# Mutations in a minibinder against RsgA

The starting design is a 67-residue minibinder that lays its second helix across strands and loops of RsgA, a bacterial GTPase involved in building the small ribosomal subunit.

Target sequence: MIEPLTGKVLRSIRGHFWVAAGDEVFHCLARDSLIKASKGSTPLTVGDDVRFELVDEANREGIIIEVLPRRTKLSRRVQPSSSEGSGYEDVVAANVDQLVIVASVRQPPLRPGLIDRYLVAAGKGGLDPIICLNKIDLAQPREVEPVVEIYRDLGYPVILTSARSGQGVDELRHHLKDKISVFAGHSGVGKSTLLKQLCPGIEVKVAEVNPKTGRGRHATTAAQLVPLPEGGYVIDTPGIRQFGLWDLTLEDVQTYFVEIAEAARGCRFRDCSHTVEPGCAVRQAVQQGRIHPQRLEHFLRLREESKQARAF

Starting binder sequence: DEAEVRRLEGEAARLLAQIEAVYEAHRGGDPDDEAYLVRFYKLKFQWILVLYRLHRARERLARRRAQ

Predicted complex (target, then binder):
Amino acid sequence: MIEPLTGKVLRSIRGHFWVAAGDEVFHCLARDSLIKASKGSTPLTVGDDVRFELVDEANREGIIIEVLPRRTKLSRRVQPSSSEGSGYEDVVAANVDQLVIVASVRQPPLRPGLIDRYLVAAGKGGLDPIICLNKIDLAQPREVEPVVEIYRDLGYPVILTSARSGQGVDELRHHLKDKISVFAGHSGVGKSTLLKQLCPGIEVKVAEVNPKTGRGRHATTAAQLVPLPEGGYVIDTPGIRQFGLWDLTLEDVQTYFVEIAEAARGCRFRDCSHTVEPGCAVRQAVQQGRIHPQRLEHFLRLREESKQARAF
Amino acid sequence: DEAEVRRLEGEAARLLAQIEAVYEAHRGGDPDDEAYLVRFYKLKFQWILVLYRLHRARERLARRRAQ
Repeated sequence: MIEPLTGKVLRSIRGHFWVAAGDEVFHCLARDSLIKASKGSTPLTVGDDVRFELVDEANREGIIIEVLPRRTKLSRRVQPSSSEGSGYEDVVAANVDQLVIVASVRQPPLRPGLIDRYLVAAGKGGLDPIICLNKIDLAQPREVEPVVEIYRDLGYPVILTSARSGQGVDELRHHLKDKISVFAGHSGVGKSTLLKQLCPGIEVKVAEVNPKTGRGRHATTAAQLVPLPEGGYVIDTPGIRQFGLWDLTLEDVQTYFVEIAEAARGCRFRDCSHTVEPGCAVRQAVQQGRIHPQRLEHFLRLREESKQARAF
Repeated sequence: DEAEVRRLEGEAARLLAQIEAVYEAHRGGDPDDEAYLVRFYKLKFQWILVLYRLHRARERLARRRAQ
């Protein structure tokens, strides 16, 4: 009797699972009892650790028989398509540890307010953020250092990288080791080039798939894990919108600007807007240098954006 | 050593050729076709794992030559 193997789900598409075990990849189906045991939540997805039995060893085919306990999950609530109950939880990925926020220093210019938006998203998702300021070869240190200190003073790791020269890539690689990490960043920040450097010698042309014929959107937009040479994985996804982390609520913003949330406990008024009220502990903290003025400015802007999104 | 690097290079090349053949044979077809997805992703992930073994083997060889 062959004992079940343990593996990690790299990708999940319509009942098909690709599972890494050791140095091999297996194509698996799931036992019907696992799928039917689902009670309002995705029973099996990318990032899950699983036990599976071989069905065809020569062709690396198996059947998943057990999903091991998840450490974490990224999910969204899906509205019911009919009059049935409260809907269900769509678990988009399991066991994700970190959000790597890739921002460019130049081309395009640094967008500090965007970094703050990603930090709120990381908090909402229960992810440990890492700020990666890319393309540092294009900027003078004096342009960057004041911004870096803001986030490092808040306790966030900030890594300065150049995807072209490889500067800072080893430091980033150490943060990724044995972790499952999702990368986020706008077009043009060098995210794909940086990922290529994290996996030296990998040709990613086939992995990126020709977008012209990939307009189907279904299977090609699903998340997948890409193994790292030193251990750990990167989630290869078009963006964090698929994890429901981009659409931030007013509560998310108020909760995950952590230094502002903490200072706000001292405001004279429970509903303080931190703009005009007397006895505002947040504005007092800014005056005293305990909260950087740009952090308050970005908080107020993002809060207003979250209100406008809800109006529609 | 050198033989292992050559073996892994051959395996990576074979897998890449198979990936390209599967992709080209399916070009213009339904991107969500299950038979295509099963073949494509099994090959793609296996190719990635071989590339990692190749990378490690090349690093070992480079270290040995530097000594």

Along that helix, the binder's Val38, Tyr41 and Phe45 gather around target Trp18, while its Ile48, Leu49 and Tyr52 meet target Pro227. Binder Glu34 and Lys42 form salt bridges with target Arg14 and Glu61, respectively. All structures and changes in binding described here are computed, not measured.

## F45M

Q: How does F45M affect the binder compared with the starting design?

A: It probably matches it. Binder Phe45 rests against target Leu10, Arg11, Trp18, Val25 and Gln224. Methionine keeps the hydrophobic partners Leu10, Trp18 and Val25, which suggests that a flexible nonpolar chain can stand in for the ring. Elsewhere, binder Arg53 gains a salt bridge with target Asp23. The start remains the working design, meaning the best so far.

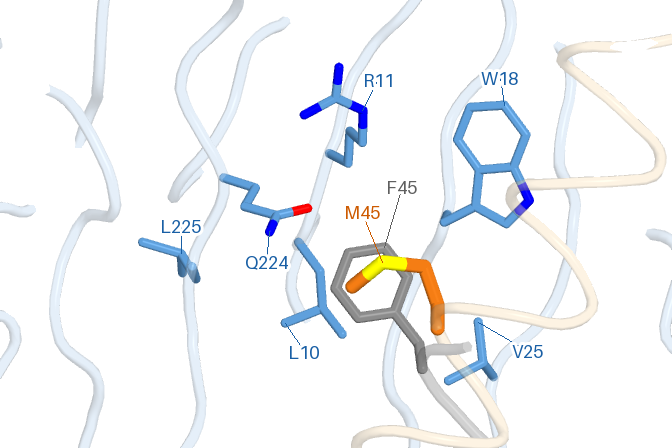
F45M beside target Leu10, Trp18 and Val25, with the old side chain in gray, the new one in orange and target residues in blue. Throughout, dashed lines are the polar contacts of just the one model drawn; only those that persist from model to model count as bonds in the text.

## E20K, Q46H and I48V

Q: What is the verdict on E20K, Q46H and I48V together?

A: Neutral, by prediction. Binder Gln46 hydrogen-bonds to target Arg60 and the backbone of Asp23 and Val25, whereas histidine only grazes Arg60. Shortening binder Ile48 to valine leaves little contact with target Pro227, and position 20, on the first helix, has no lasting contact either way. The lost interactions appear dispensable in this combination. The mutant is not kept.

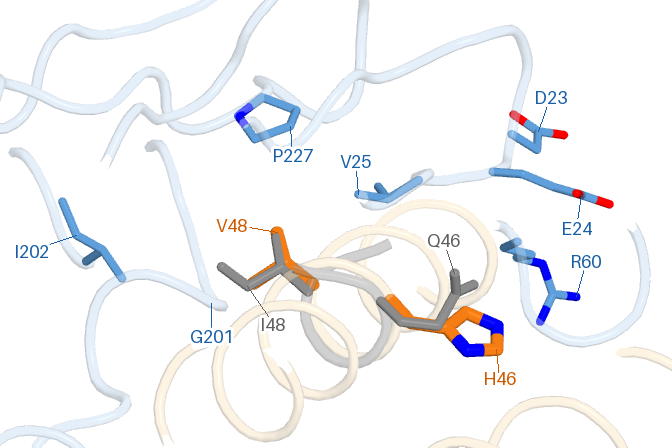
Q46H and I48V with target Asp23, Val25, Arg60 and Pro227.

## K42S

Q: Should the K42S mutant bind worse than the working design?

A: No, it is predicted to bind better. Binder Lys42 forms a salt bridge with target Glu61 and a hydrogen bond to the backbone of Asn59. Serine trades these for a hydrogen bond to target Trp18. A short polar group may suit this spot because it costs less to hold still and shield from water than a long, charged one. K42S joins the working design.

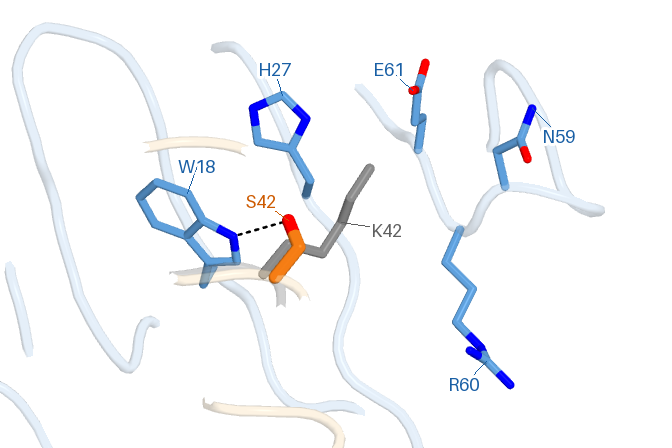
K42S with target Trp18, Asn59 and Glu61.

## E34H, V38M and L49N

Q: How does a mutant with E34H, V38M and L49N compare with the working design?

A: It probably falls far short. In the working design, binder Glu34 hydrogen-bonds to target His16, binder Val38 touches target His16 and His27, and binder Leu49 lies against target Glu24, Val25 and Pro227. The mutant cannot be placed reliably on the target, so its contacts are unknown. Polar asparagine on a largely nonpolar patch is a plausible cause, but no single mutation can be blamed. None is carried forward.

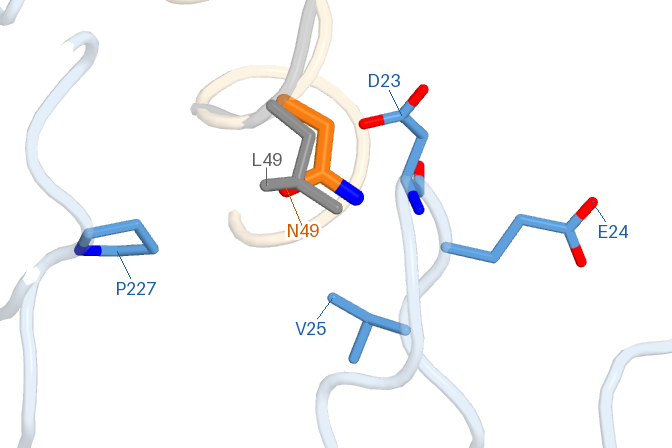
L49N laid onto the earlier design's pose, near target Glu24, Val25 and Pro227.

## L49F

Q: What is the verdict on L49F?

A: Strongly beneficial, by prediction. Like leucine, phenylalanine at binder position 49 contacts target Val25 and Pro227, but it also reaches Leu10, Ala20 and Asp23 while giving up Glu24. The broad ring seems to fill a mostly hydrophobic hollow that leucine only partly covers. The working design now carries K42S and L49F.

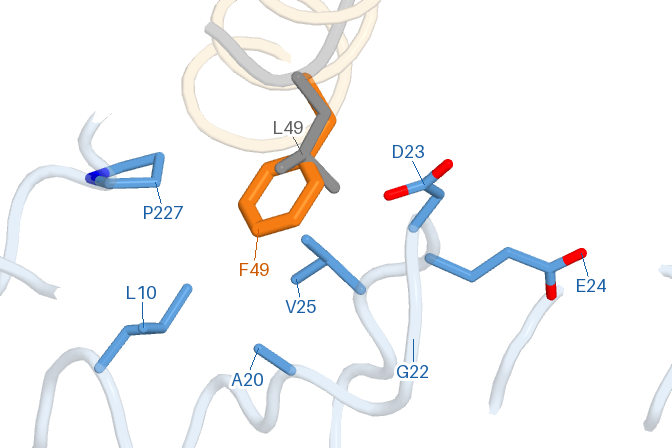
L49F among target Leu10, Ala20, Asp23, Val25 and Pro227.

## F45Q

Q: Would F45Q be expected to weaken binding relative to the working design?

A: Yes, predicted binding is far worse. Glutamine at binder position 45 still touches target Trp18 and Val25 but loses the ring's contacts with Leu10, Arg11 and Gln224. Methionine, which is similar in size, keeps target Leu10 and is tolerated in the starting design. The likely problem is therefore a polar amide against a hydrophobic surface. Phe45 stays.

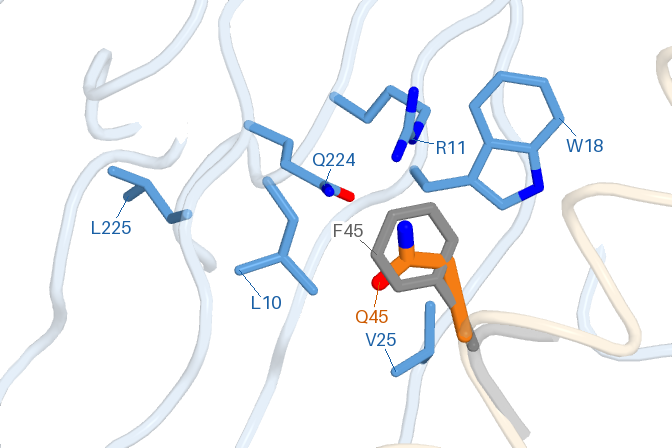
F45Q with target Leu10, Arg11, Trp18, Val25 and Gln224.

## E34S

Q: How does E34S fare against the working design?

A: It probably underperforms it. Binder Glu34 both leans on target His16 and hydrogen-bonds to it, while serine scarcely reaches it. The binder also shifts, and the backbone hydrogen bond from its Asp32 to target Arg14 disappears. Glutamate's length and carboxylate may help anchor this end of the helix, and Glu34 is retained.

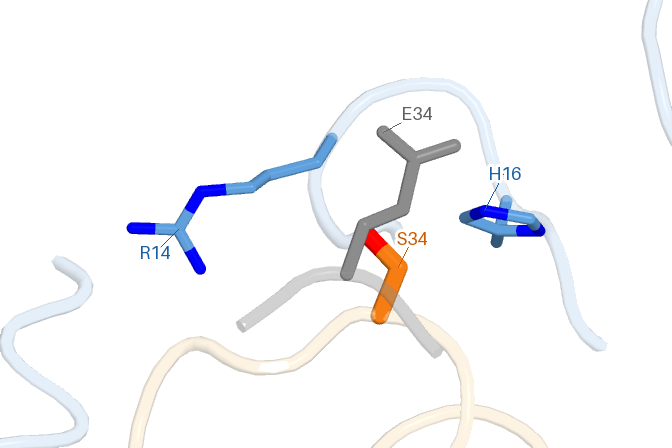
E34S beside target Arg14 and His16.

## K44S

Q: What is the verdict on K44S?

A: The predicted effect is neutral. Binder Lys44 lies against target Val206, and serine finds no stable partner. Binder Arg27 also comes near the similarly charged target Lys212. Neither difference appears to cost much, suggesting that the lysine's contact is peripheral. The working design is unchanged.

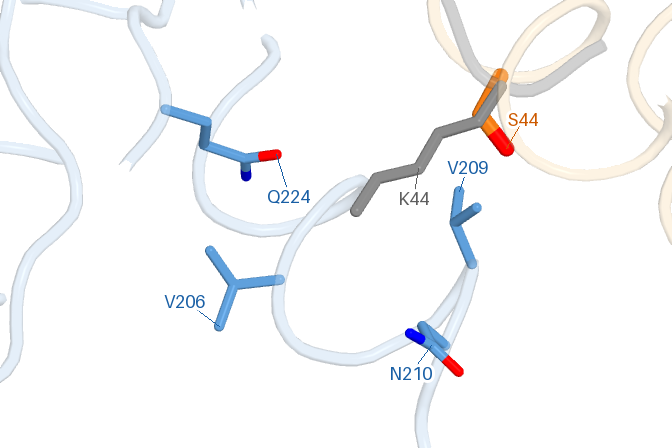
K44S with target Val206, Val209, Asn210 and Gln224.

## Y41D

Q: Should the Y41D mutant bind less well than the working design?

A: No, it is expected to bind about as well. Binder Tyr41 covers target Arg11, Ile13 and Trp18. Aspartate loses Ile13 but stays against Trp18 and forms a salt bridge with Arg11. That charge pairing may make up for the lost aromatic surface. Tyr41 remains in the working design.

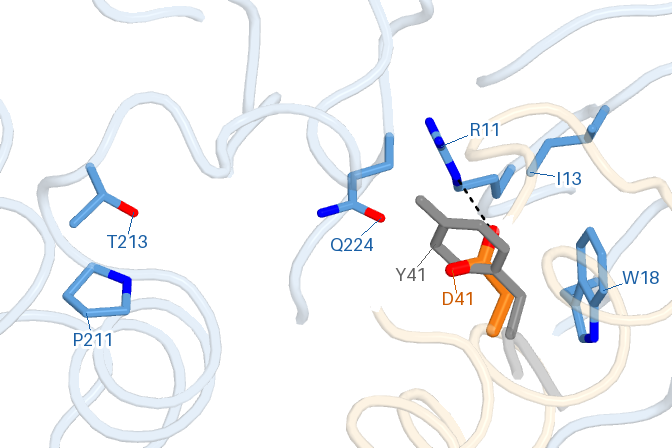
Y41D with target Arg11, Ile13 and Trp18.

## L16Q, I48L and F49I

Q: How do L16Q, I48L and F49I together affect the binder?

A: The mutant probably does worse than the working design. Isoleucine at binder position 49 keeps target Asp23 and Val25 but loses Leu10, Ala20 and Pro227. Binder Ile48 contacts target Ile202, Val206 and Pro227, whereas leucine only brushes Gly201. Binder position 16 has no persistent contact in either form. Thinner packing could explain the decline, though the mutations' effects cannot be separated. All are dropped.

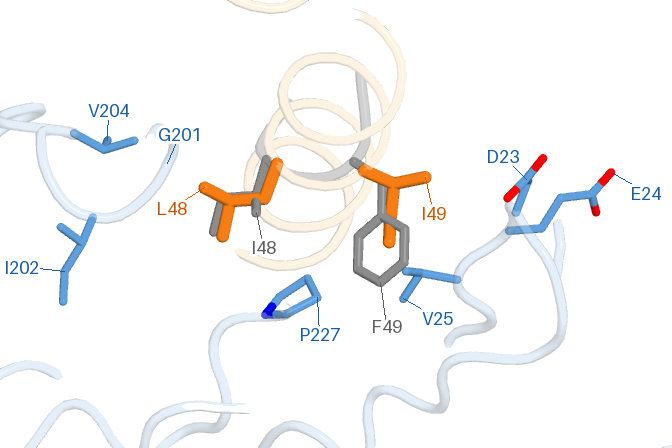
F49I and I48L with target Asp23, Val25, Gly201, Ile202 and Pro227.

## E20R, I48L and Y52R

Q: What is the verdict on combining E20R, I48L and Y52R?

A: It is predicted to be beneficial. Binder Tyr52 lies along target Pro227, Leu228 and Pro229 and hydrogen-bonds to the Pro229 backbone. Arginine keeps the packing on Leu228 and Pro229 and forms a salt bridge with target Asp23. The binder shifts, with its Leu48 now against target Gly201 and Pro227, away from Ile202 and Val206, and its Trp47 also reaching Gly201. Binder Arg20 makes no lasting contact.

The new charge pair is a plausible contributor, but the credit belongs to the set. All three mutations enter the working design.

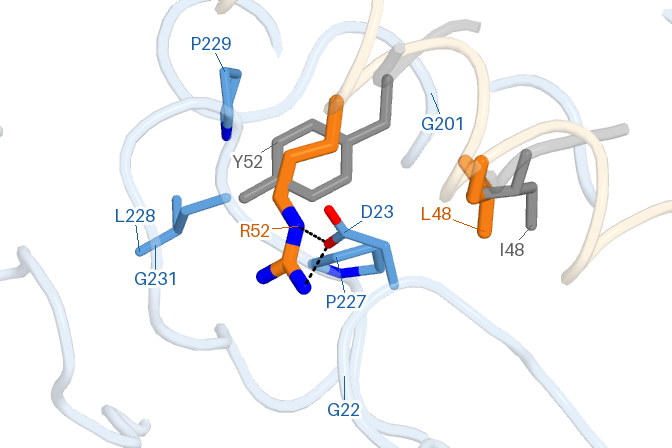
Y52R and I48L with target Asp23, Gly201, Pro227, Leu228 and Pro229.

## D32N

Q: Is the D32N mutant expected to bind worse than the working design?

A: No, predicted binding is about the same. Asp32, in the binder's loop, makes a backbone hydrogen bond to target Arg14, and asparagine preserves it. Because the bond uses the main chain, the side chain's charge probably matters little. The mutation is not adopted.

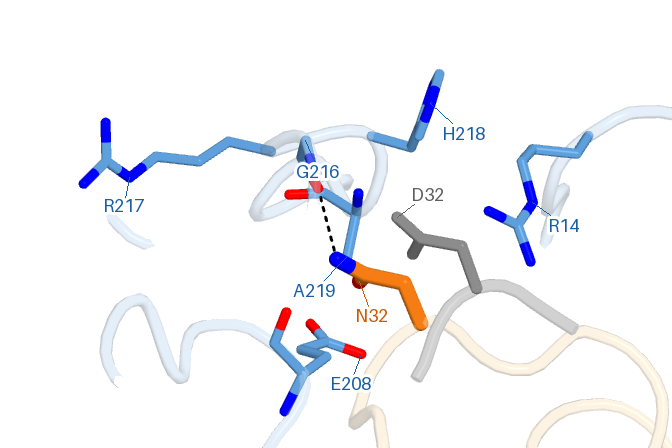
D32N near target Arg14, Arg217 and His218.

## F45Y, F49M and R53E

Q: How does a mutant carrying F45Y, F49M and R53E compare with the working design?

A: It probably underperforms it. Binder Tyr45 keeps phenylalanine's contacts and adds hydrogen bonds to target Gln224 and the backbone of Leu225. However, binder Met49 loses target Leu10, Ala20 and Tyr233, and binder Glu53 loses arginine's contact with target Asp23. A less well filled hollow and a negative charge near that aspartate may outweigh the new bonds, although none of these mutations is tested alone. The working design stands.

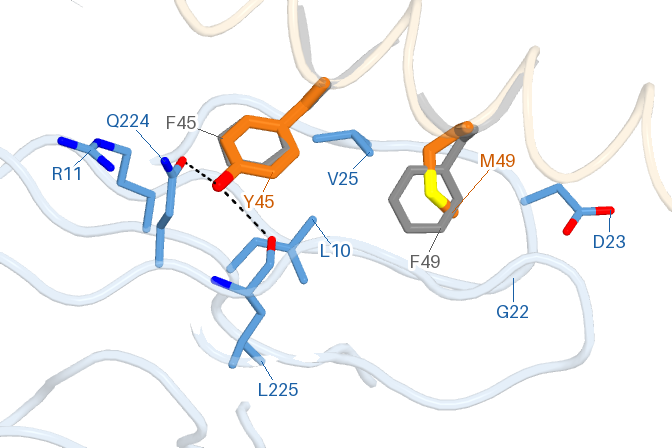
F45Y and F49M with target Leu10, Asp23, Val25, Gln224 and Leu225.

## F49S

Q: What is the verdict on F49S?

A: Severely detrimental, by prediction. Binder Phe49 nestles among target Leu10, Ala20, Asp23, Val25, Pro227 and Tyr233. Serine offers only a hydrogen bond to the Asp23 backbone, and neighboring binder Leu48 loses target Pro227. A small polar group apparently cannot replace so much buried hydrophobic surface. Phe49 is kept.

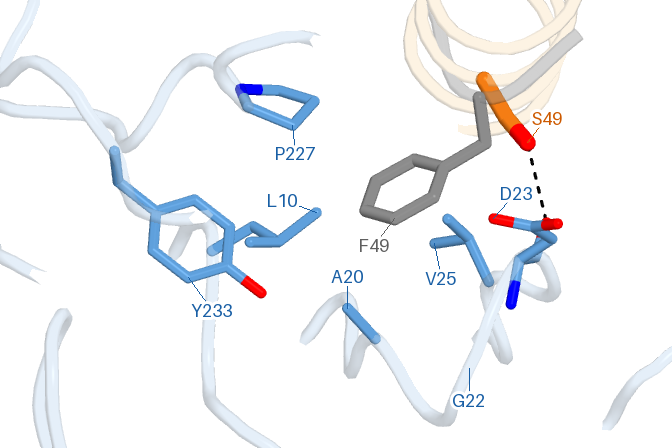
F49S among target Leu10, Ala20, Asp23, Val25, Pro227 and Tyr233.

## The final design and what RsgA wants

The best design carries E20R, K42S, I48L, L49F and Y52R. It is predicted to bind far better than the start, with a confidently modelled interface.

Final binder sequence: DEAEVRRLEGEAARLLAQIRAVYEAHRGGDPDDEAYLVRFYSLKFQWLFVLRRLHRARERLARRRAQ

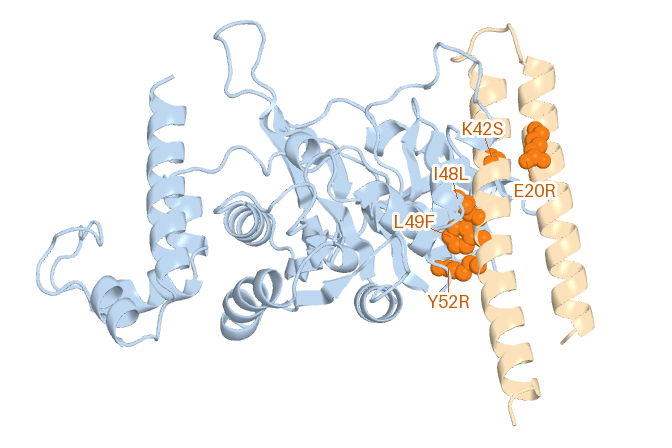
The final complex, with the target in pale blue, the binder in pale orange and side chains that differ from the start as orange spheres.

The predictions favor a helix that presents large hydrophobic side chains at binder positions 45 and 49 to the target surface around Leu10, Trp18, Val25 and Pro227. Phenylalanine is the best residue tried at 49, while either phenylalanine or methionine serves at 45.

Around this core, they favor binder Glu34 against target His16 and a small hydrogen-bonding serine at 42 beside target Trp18. Binder Arg52, paired with target Asp23, is favored in combination with Leu48 and Arg20. There is more freedom at binder positions 32, 41 and 44, which accept asparagine, aspartate and serine, respectively.

The changes to avoid, according to the predictions, are polar replacements in the core, such as glutamine at 45 or serine at 49, and shortening Glu34 to serine. New hydrogen bonds should not be expected to make up for lost hydrophobic packing at position 49.